Researcher: What surface does the binder cover on this target, a DUF4864 domain-containing protein from Chthoniobacter? These are the sequences.

Target: MKTRALLVLMLLVSSVTWSWGADDLKPSDVRIKDALRAVVDAQLNAFRRDDYAGAYVFSDTEFRHQCPLDRFERMVRIGYPAIAHSTSARCGLAFDNGDEATVNVRVFSDGREPVDYQYTLRRDGEIWRITGVTLLKDQTTEV

Starting minibinder: EEEEEESEDDAWYSKEEREEFLQLGKKLLKAKRELRARVAASGGGSASAADEYEAMWMSPPSRFQ

Here is the predicted structure of the unmutated complex.
Amino acid sequence: MKTRALLVLMLLVSSVTWSWGADDLKPSDVRIKDALRAVVDAQLNAFRRDDYAGAYVFSDTEFRHQCPLDRFERMVRIGYPAIAHSTSARCGLAFDNGDEATVNVRVFSDGREPVDYQYTLRRDGEIWRITGVTLLKDQTTEV
Amino acid sequence: EEEEEESEDDAWYSKEEREEFLQLGKKLLKAKRELRARVAASGGGSASAADEYEAMWMSPPSRFQ
């Protein structure tokens, strides 16, 4: 019983290594992490300036083709108030496969507990663009 | 199997949490690739495509097991 369970686990690990393209994420090096941070920070700065057209440019090209600016603005203002009214952010844990990436971002806003998100990004030529923002677990417990 | 290296942006998550967020990231990226493929197959530019992109952008982690 125990031995068979261990073998099944090893087979699952082996199957994860078969693809270098779609799902083969690795911890990002400093250069890539800095590039991801620059994009996230630039978009957050545009929101702070109430410049949603400027923020929209940092979003994925395909997203922008399908989702008009006015929908993007409503989505952020209504669905992501901490992002819309952020005062600062800290980028941390990041993974990439050279083509797509994730980065965990802690967003700070006035009078609120910080909110953690996982940003997803996709390479568009030599730049990264944001494909989505997913709310993570609440980090309200102080350490 | 590779350990994350510390940087000036110190990881604030345990090793177990890092693995969890790696798997979440894989699921999110896969879902977005599949969305792009569906929209491309339908020709794109529809109100349905905009609804799908908005919903996928806003997906909370509780939707991914």

Modeller: It covers a face of strands and a neighbouring helical patch. The binder's first helix lies across the strands, from target L93 and F95 toward E100 and T120, and its second helix meets target F63, R71 and M75. Every structure and binding outcome here is computed, with nothing measured.

Researcher: What happens with L to A at position 29, V to Y at position 39 and A to M at position 50?

Modeller: Predicted binding is greatly reduced. Binder L29, in the first helix, originally rests against target L25, E100, T102 and T120, while the other two positions only graze the target. Alanine may leave a hollow, but no reliable placement emerges to confirm that.

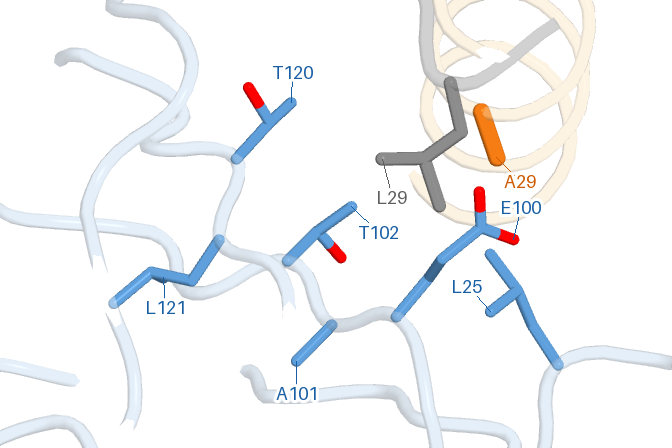
L to A at position 29 by target L25, E100, T102 and T120, with the old side chain gray, the new one orange and target residues blue. These views use one predicted model apiece and draw its polar contacts as dashes; only those that persist from model to model count as bonds in the text.

Researcher: And D to Q at position 9, L to A at position 22 and Y to D at position 53?

Modeller: This design is predicted to bind worse. Binder Q9 gains a hydrogen bond to the target's C91 backbone, but A22 no longer reaches target L25, and D53 gives up target E62, F63 and Q66. The lost packing may outweigh the new bond.

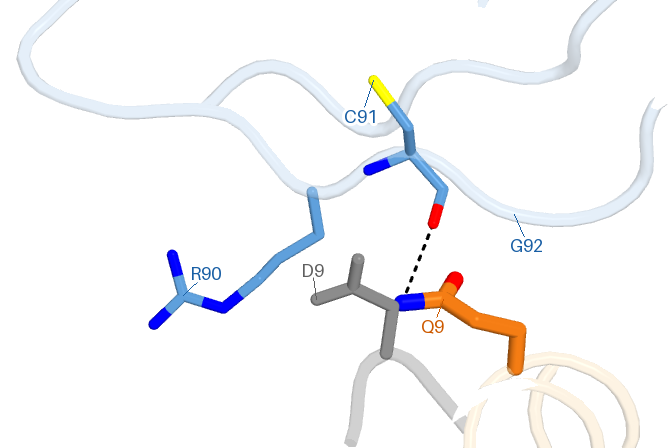
D to Q at position 9, with target R90, C91 and G92.

Researcher: What about R to M at position 33, R to L at position 36 and Y to H at position 53?

Modeller: A much weaker binder is expected, and its position is too uncertain to read contacts from. Both binder arginines originally form salt bridges with target E100. Uncharged replacements cannot, which is a plausible cause, though H53 may contribute.

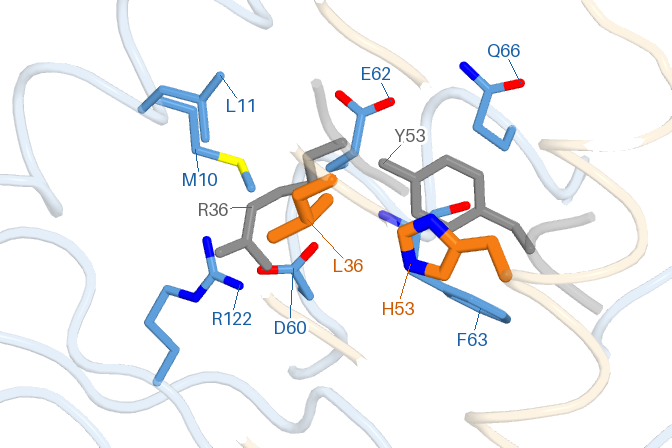
Y to H at position 53 and R to L at position 36, with target E62, F63, Q66 and R122.

Researcher: How about G to S at position 25, Y to A at position 53 and W to Y at position 57?

Modeller: The combination is computed to be unfavorable. Binder S25 adds hydrogen bonds to target T102 and Q118, while F21 loses its backbone bond to Q118. Binder A53 still touches target F63 and Q66, and Y57 keeps much of the tryptophan's pocket but loses target Y80. No substitution can be singled out.

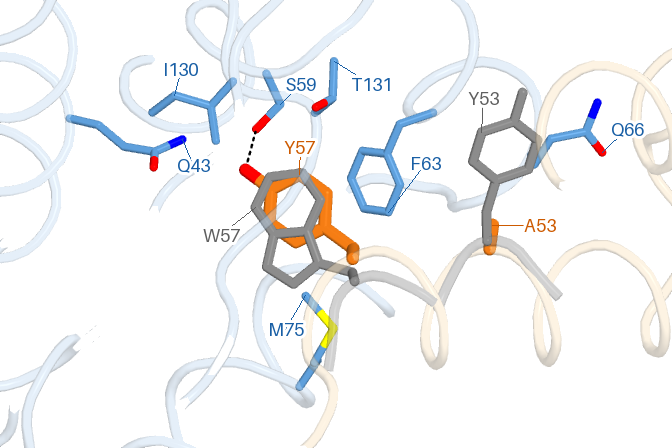
W to Y at position 57 and Y to A at position 53, with target S59, F63, Q66 and M75.

Researcher: What do L to F at position 29, A to I at position 50 and E to P at position 54 do?

Modeller: Predicted binding is reduced. Binder F29 keeps the leucine's partners and adds target A101, and I50 makes little contact. Binder P54 forfeits the salt bridge to target R71 and may also distort the second helix, since proline lacks a backbone hydrogen-bond donor.

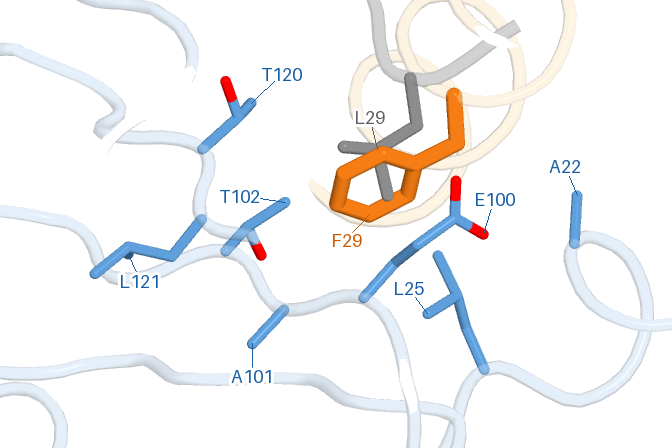
L to F at position 29, with target L25, E100, A101, T102 and T120.

Researcher: And W to L at position 12 with K to N at position 32?

Modeller: Predicted binding is essentially unchanged. Binder W12, in a loop, lies against target R90, G92 and R106, and K32 against target T120 and T131. Their smaller replacements keep only faint contact, so these interactions appear dispensable here.

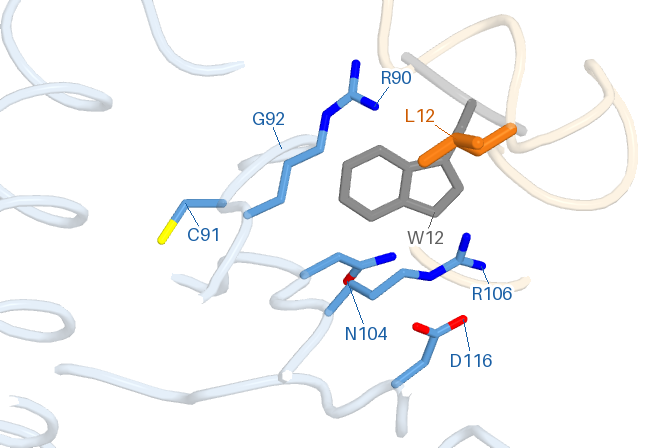
W to L at position 12, with target R90, G92 and R106.

Researcher: What about W to Y at position 57 with S to I at position 59?

Modeller: This is predicted to bind better and becomes the working design. Binder Y57 stays among target F63, M75, Y80, T131 and G132, keeps its backbone bond to V133, and adds a hydrogen bond to target S59. Binder I59 retains the backbone bond to target T134. Tyrosine may suit a greasy pocket with a polar rim, but it also appears in an earlier design with reduced predicted binding, so the credit belongs to the pair.

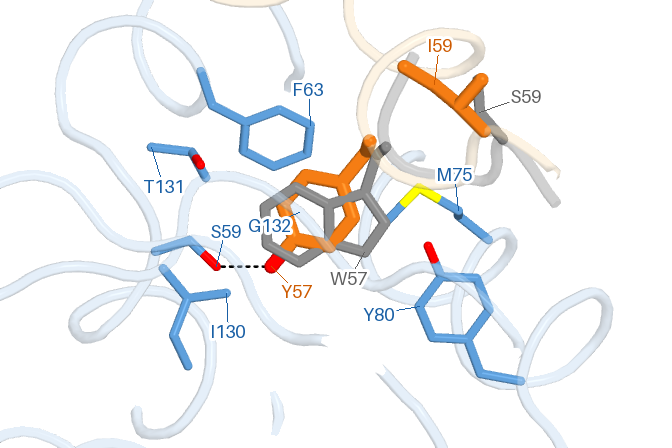
W to Y at position 57 and S to I at position 59, with target S59, F63, M75 and Y80.

Researcher: From there, what about D to E at position 10 and K to A at position 26?

Modeller: Predicted binding stays about level. Binder position 10 loses only a glancing contact with target L93, and position 26 trades target L25 for target A22. Both seem peripheral.

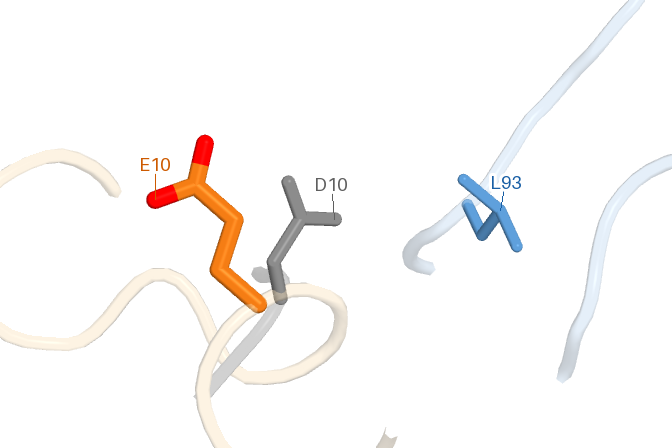
D to E at position 10, with target L93.

Researcher: And E to D at position 20, F to M at position 21 and Y to D at position 53?

Modeller: That design is predicted to bind far worse. Binder position 20 stays clear of the target, and M21 keeps the phenylalanine's partners, including target L93, N104 and L136. However, D53 leaves target E62, F63 and Q66, and the binder shifts. A carboxylate may sit poorly beside acidic E62 and nonpolar F63.

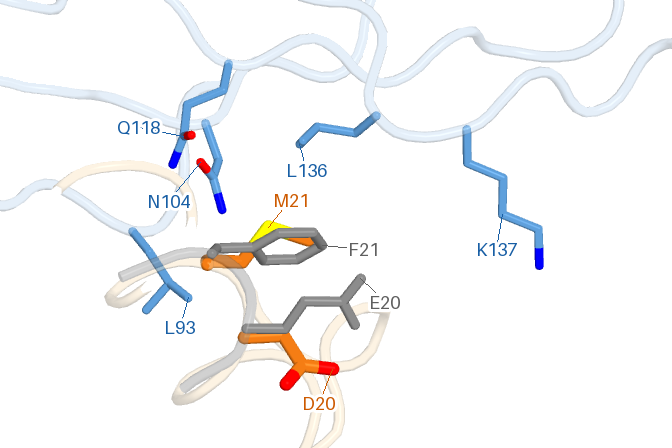
F to M at position 21 and E to D at position 20, with target L93, N104, Q118 and L136.

Researcher: How do K to Y at position 32, A to D at position 50 and Y to E at position 53 fare?

Modeller: They are computed to be unfavorable together. Binder Y32 finds a hydrogen bond to target D60, but neither new acid holds the target. The binder shifts, breaking its salt bridges from R36 to target E100 and from D51 to target R71. Again, negative charge at position 53 is a suspect.

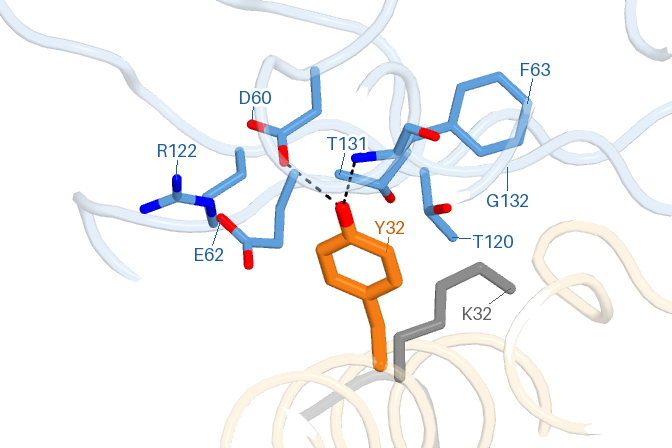
K to Y at position 32, with target D60, F63, T120 and T131.

Researcher: What about R to F at position 18, L to A at position 22 and A to L at position 50?

Modeller: Predicted binding is sharply reduced. Binder F18 adds target P27 and F95, and L50 reaches target R71. Meanwhile, A22 again loses target L25, and binder Y13 loses target N104 and D116. The contacts do not account well for so large a drop.

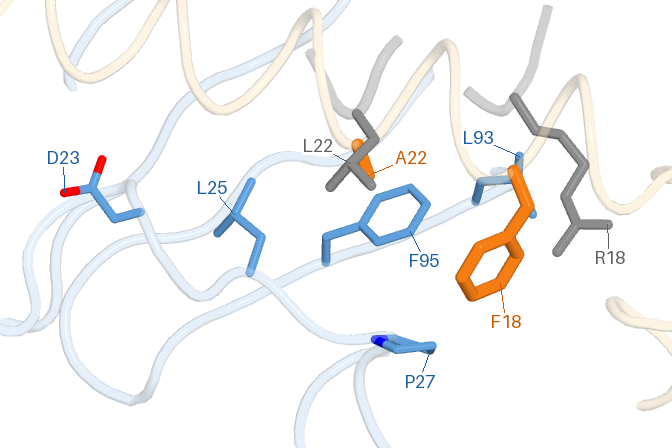
R to F at position 18 and L to A at position 22, with target L25, P27, L93 and F95.

Researcher: And E to H at position 6, S to A at position 46 and A to N at position 50?

Modeller: Expect a weaker binder from this prediction. None of these positions has much contact before or after, but binder V39 and G45 both lose their hold on target Q66. The effect may be indirect, through the shape of the turn between the binder's helices.

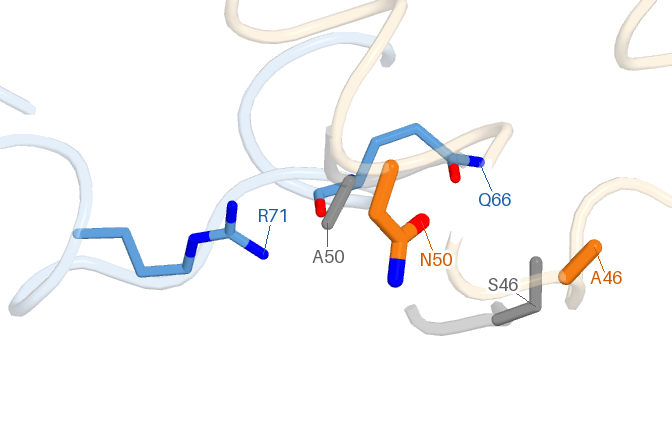
A to N at position 50 and S to A at position 46, with target Q66 and R71.

Researcher: What follows from E to D at position 6, Y to F at position 13 and K to A at position 32?

Modeller: The design is predicted to bind worse. Binder F13 still touches target L93 and N104, but has no hydroxyl to bond with D116. Binder A32 loses target T120 and T131, D6 remains uninvolved, and the binder moves. Which change matters is unclear.

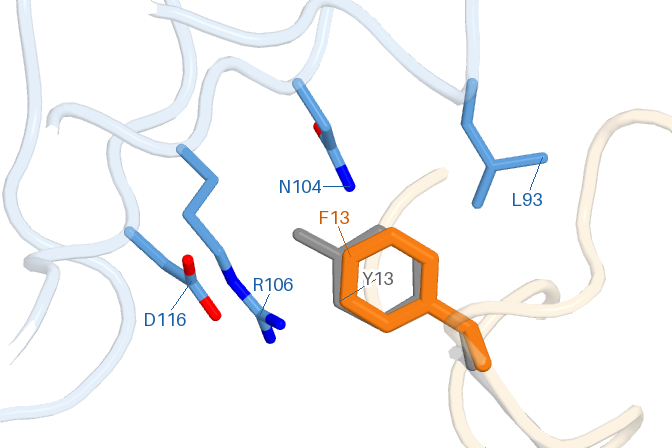
Y to F at position 13, with target L93, N104 and D116.

Researcher: How about E to L at position 6, W to P at position 12 and P to S at position 60?

Modeller: There is no real change in predicted binding. Binder P12 drops the tryptophan's contacts altogether, again suggesting that target R90, G92 and R106 contribute little. Binder L6 stays off the target, and S60 only brushes target T134, as proline does.

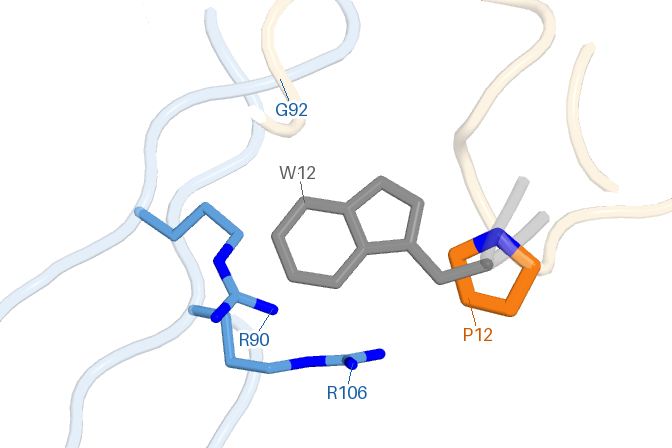
W to P at position 12, with target R90, G92 and R106.

Researcher: And D to V at position 9, L to K at position 22 and K to Y at position 26?

Modeller: Predicted binding is about the same. Binder V9 exchanges a salt bridge with target K33 for contact with C91 and G92. Binder K22 keeps target F95, and Y26 touches target A22, though both lose L25. Losing L25 therefore need not be costly, and lysine's long aliphatic stem may partly stand in for leucine.

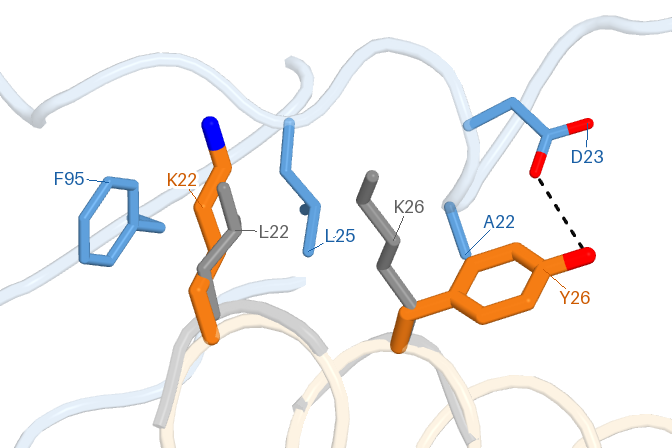
K to Y at position 26 and L to K at position 22, with target A22, L25 and F95.

Researcher: What about Y to F at position 13, L to P at position 28 and A to K at position 50?

Modeller: These are computed to be strongly unfavorable. Binder P28 loses target T134 and puts proline inside the first helix, probably straining it. Binder F13 loses target N104 and D116, while K50 merely skims target Q66.

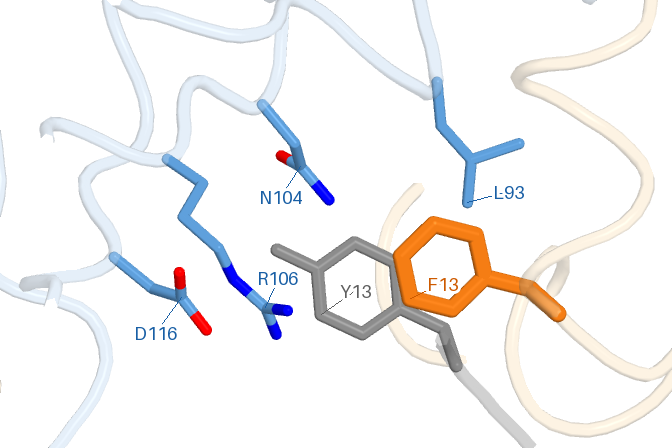
Y to F at position 13, with target L93, N104 and D116.

Researcher: What happens with Y to R at position 13, L to M at position 22 and Y to A at position 53?

Modeller: Predicted binding is improved, making this the working design. Binder R13 has no stable contact, so the bond to target D116 is not essential. Binder M22 keeps target L25 and F95, and A53 stays against target F63. Elsewhere, binder W12 reaches target L93 and F21 gains target F95 and V103. That resettling may explain the gain, but no single substitution is isolated.

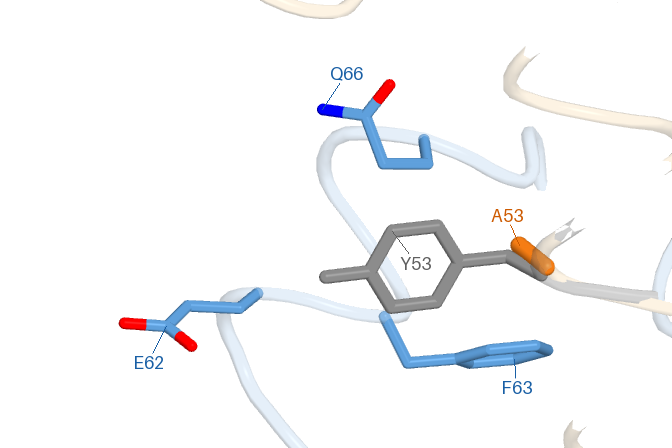
Y to A at position 53, with target E62, F63 and Q66.

Researcher: And M to L at position 22, L to Y at position 35 and M to V at position 56?

Modeller: This is expected to be a stronger binder and is carried forward. Binder L22 has the same partners as methionine, Y35 just reaches target Q66, and V56 stays off the target. Binder K32 gains a hydrogen bond to target T120, but other contacts go, leaving the improvement largely unexplained.

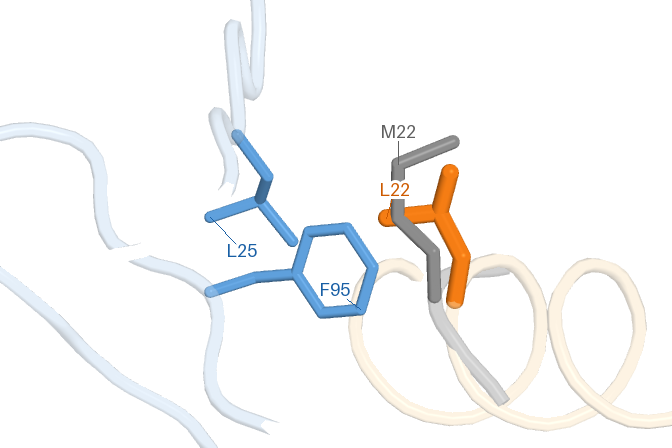
M to L at position 22, with target L25 and F95.

Researcher: Which design is best overall?

Modeller: That last one, which is predicted to bind far better than the start, with a confidently modelled interface. Its new residues are R13, Y35, A53, V56, Y57 and I59.

Final minibinder: EEEEEESEDDAWRSKEEREEFLQLGKKLLKAKREYRARVAASGGGSASAADEAEAVYMIPPSRFQ

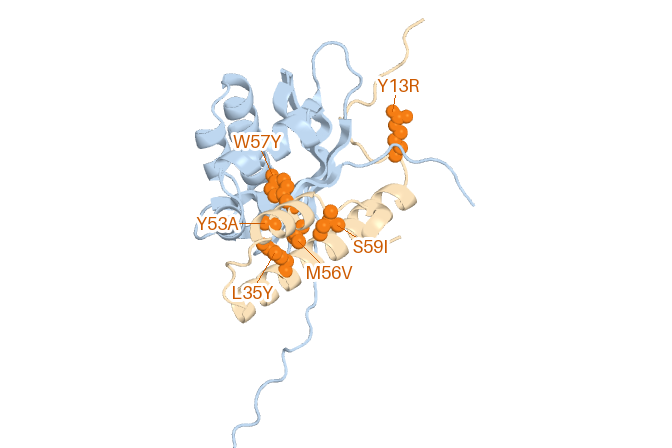
The final complex, with the target pale blue, the binder pale orange and side chains that differ from the start as orange spheres.

Researcher: So what does this target want from a binder?

Modeller: The predictions favor a nonpolar stripe along the binder's first helix: aromatic F21 over target L93, F95 and V103, a long side chain at position 22 by F95, and leucines at 28 and 29 by T120. They favor positive charge at binder positions 33 and 36 for target E100, and acids at 51 and 54 for target R71. In the second helix, binder Y57 fills the pocket by target F63, M75 and Y80 and pairs its backbone with V133, supported by M58 and I59. Binder positions 10, 12 and 26 look tolerant.

Because substitutions come in groups, the cautions are inferences. The predictions argue against proline within either helix, acids at position 53, alanine at 22 or 29, and replacing binder A50, since every design that changes it is predicted to bind worse.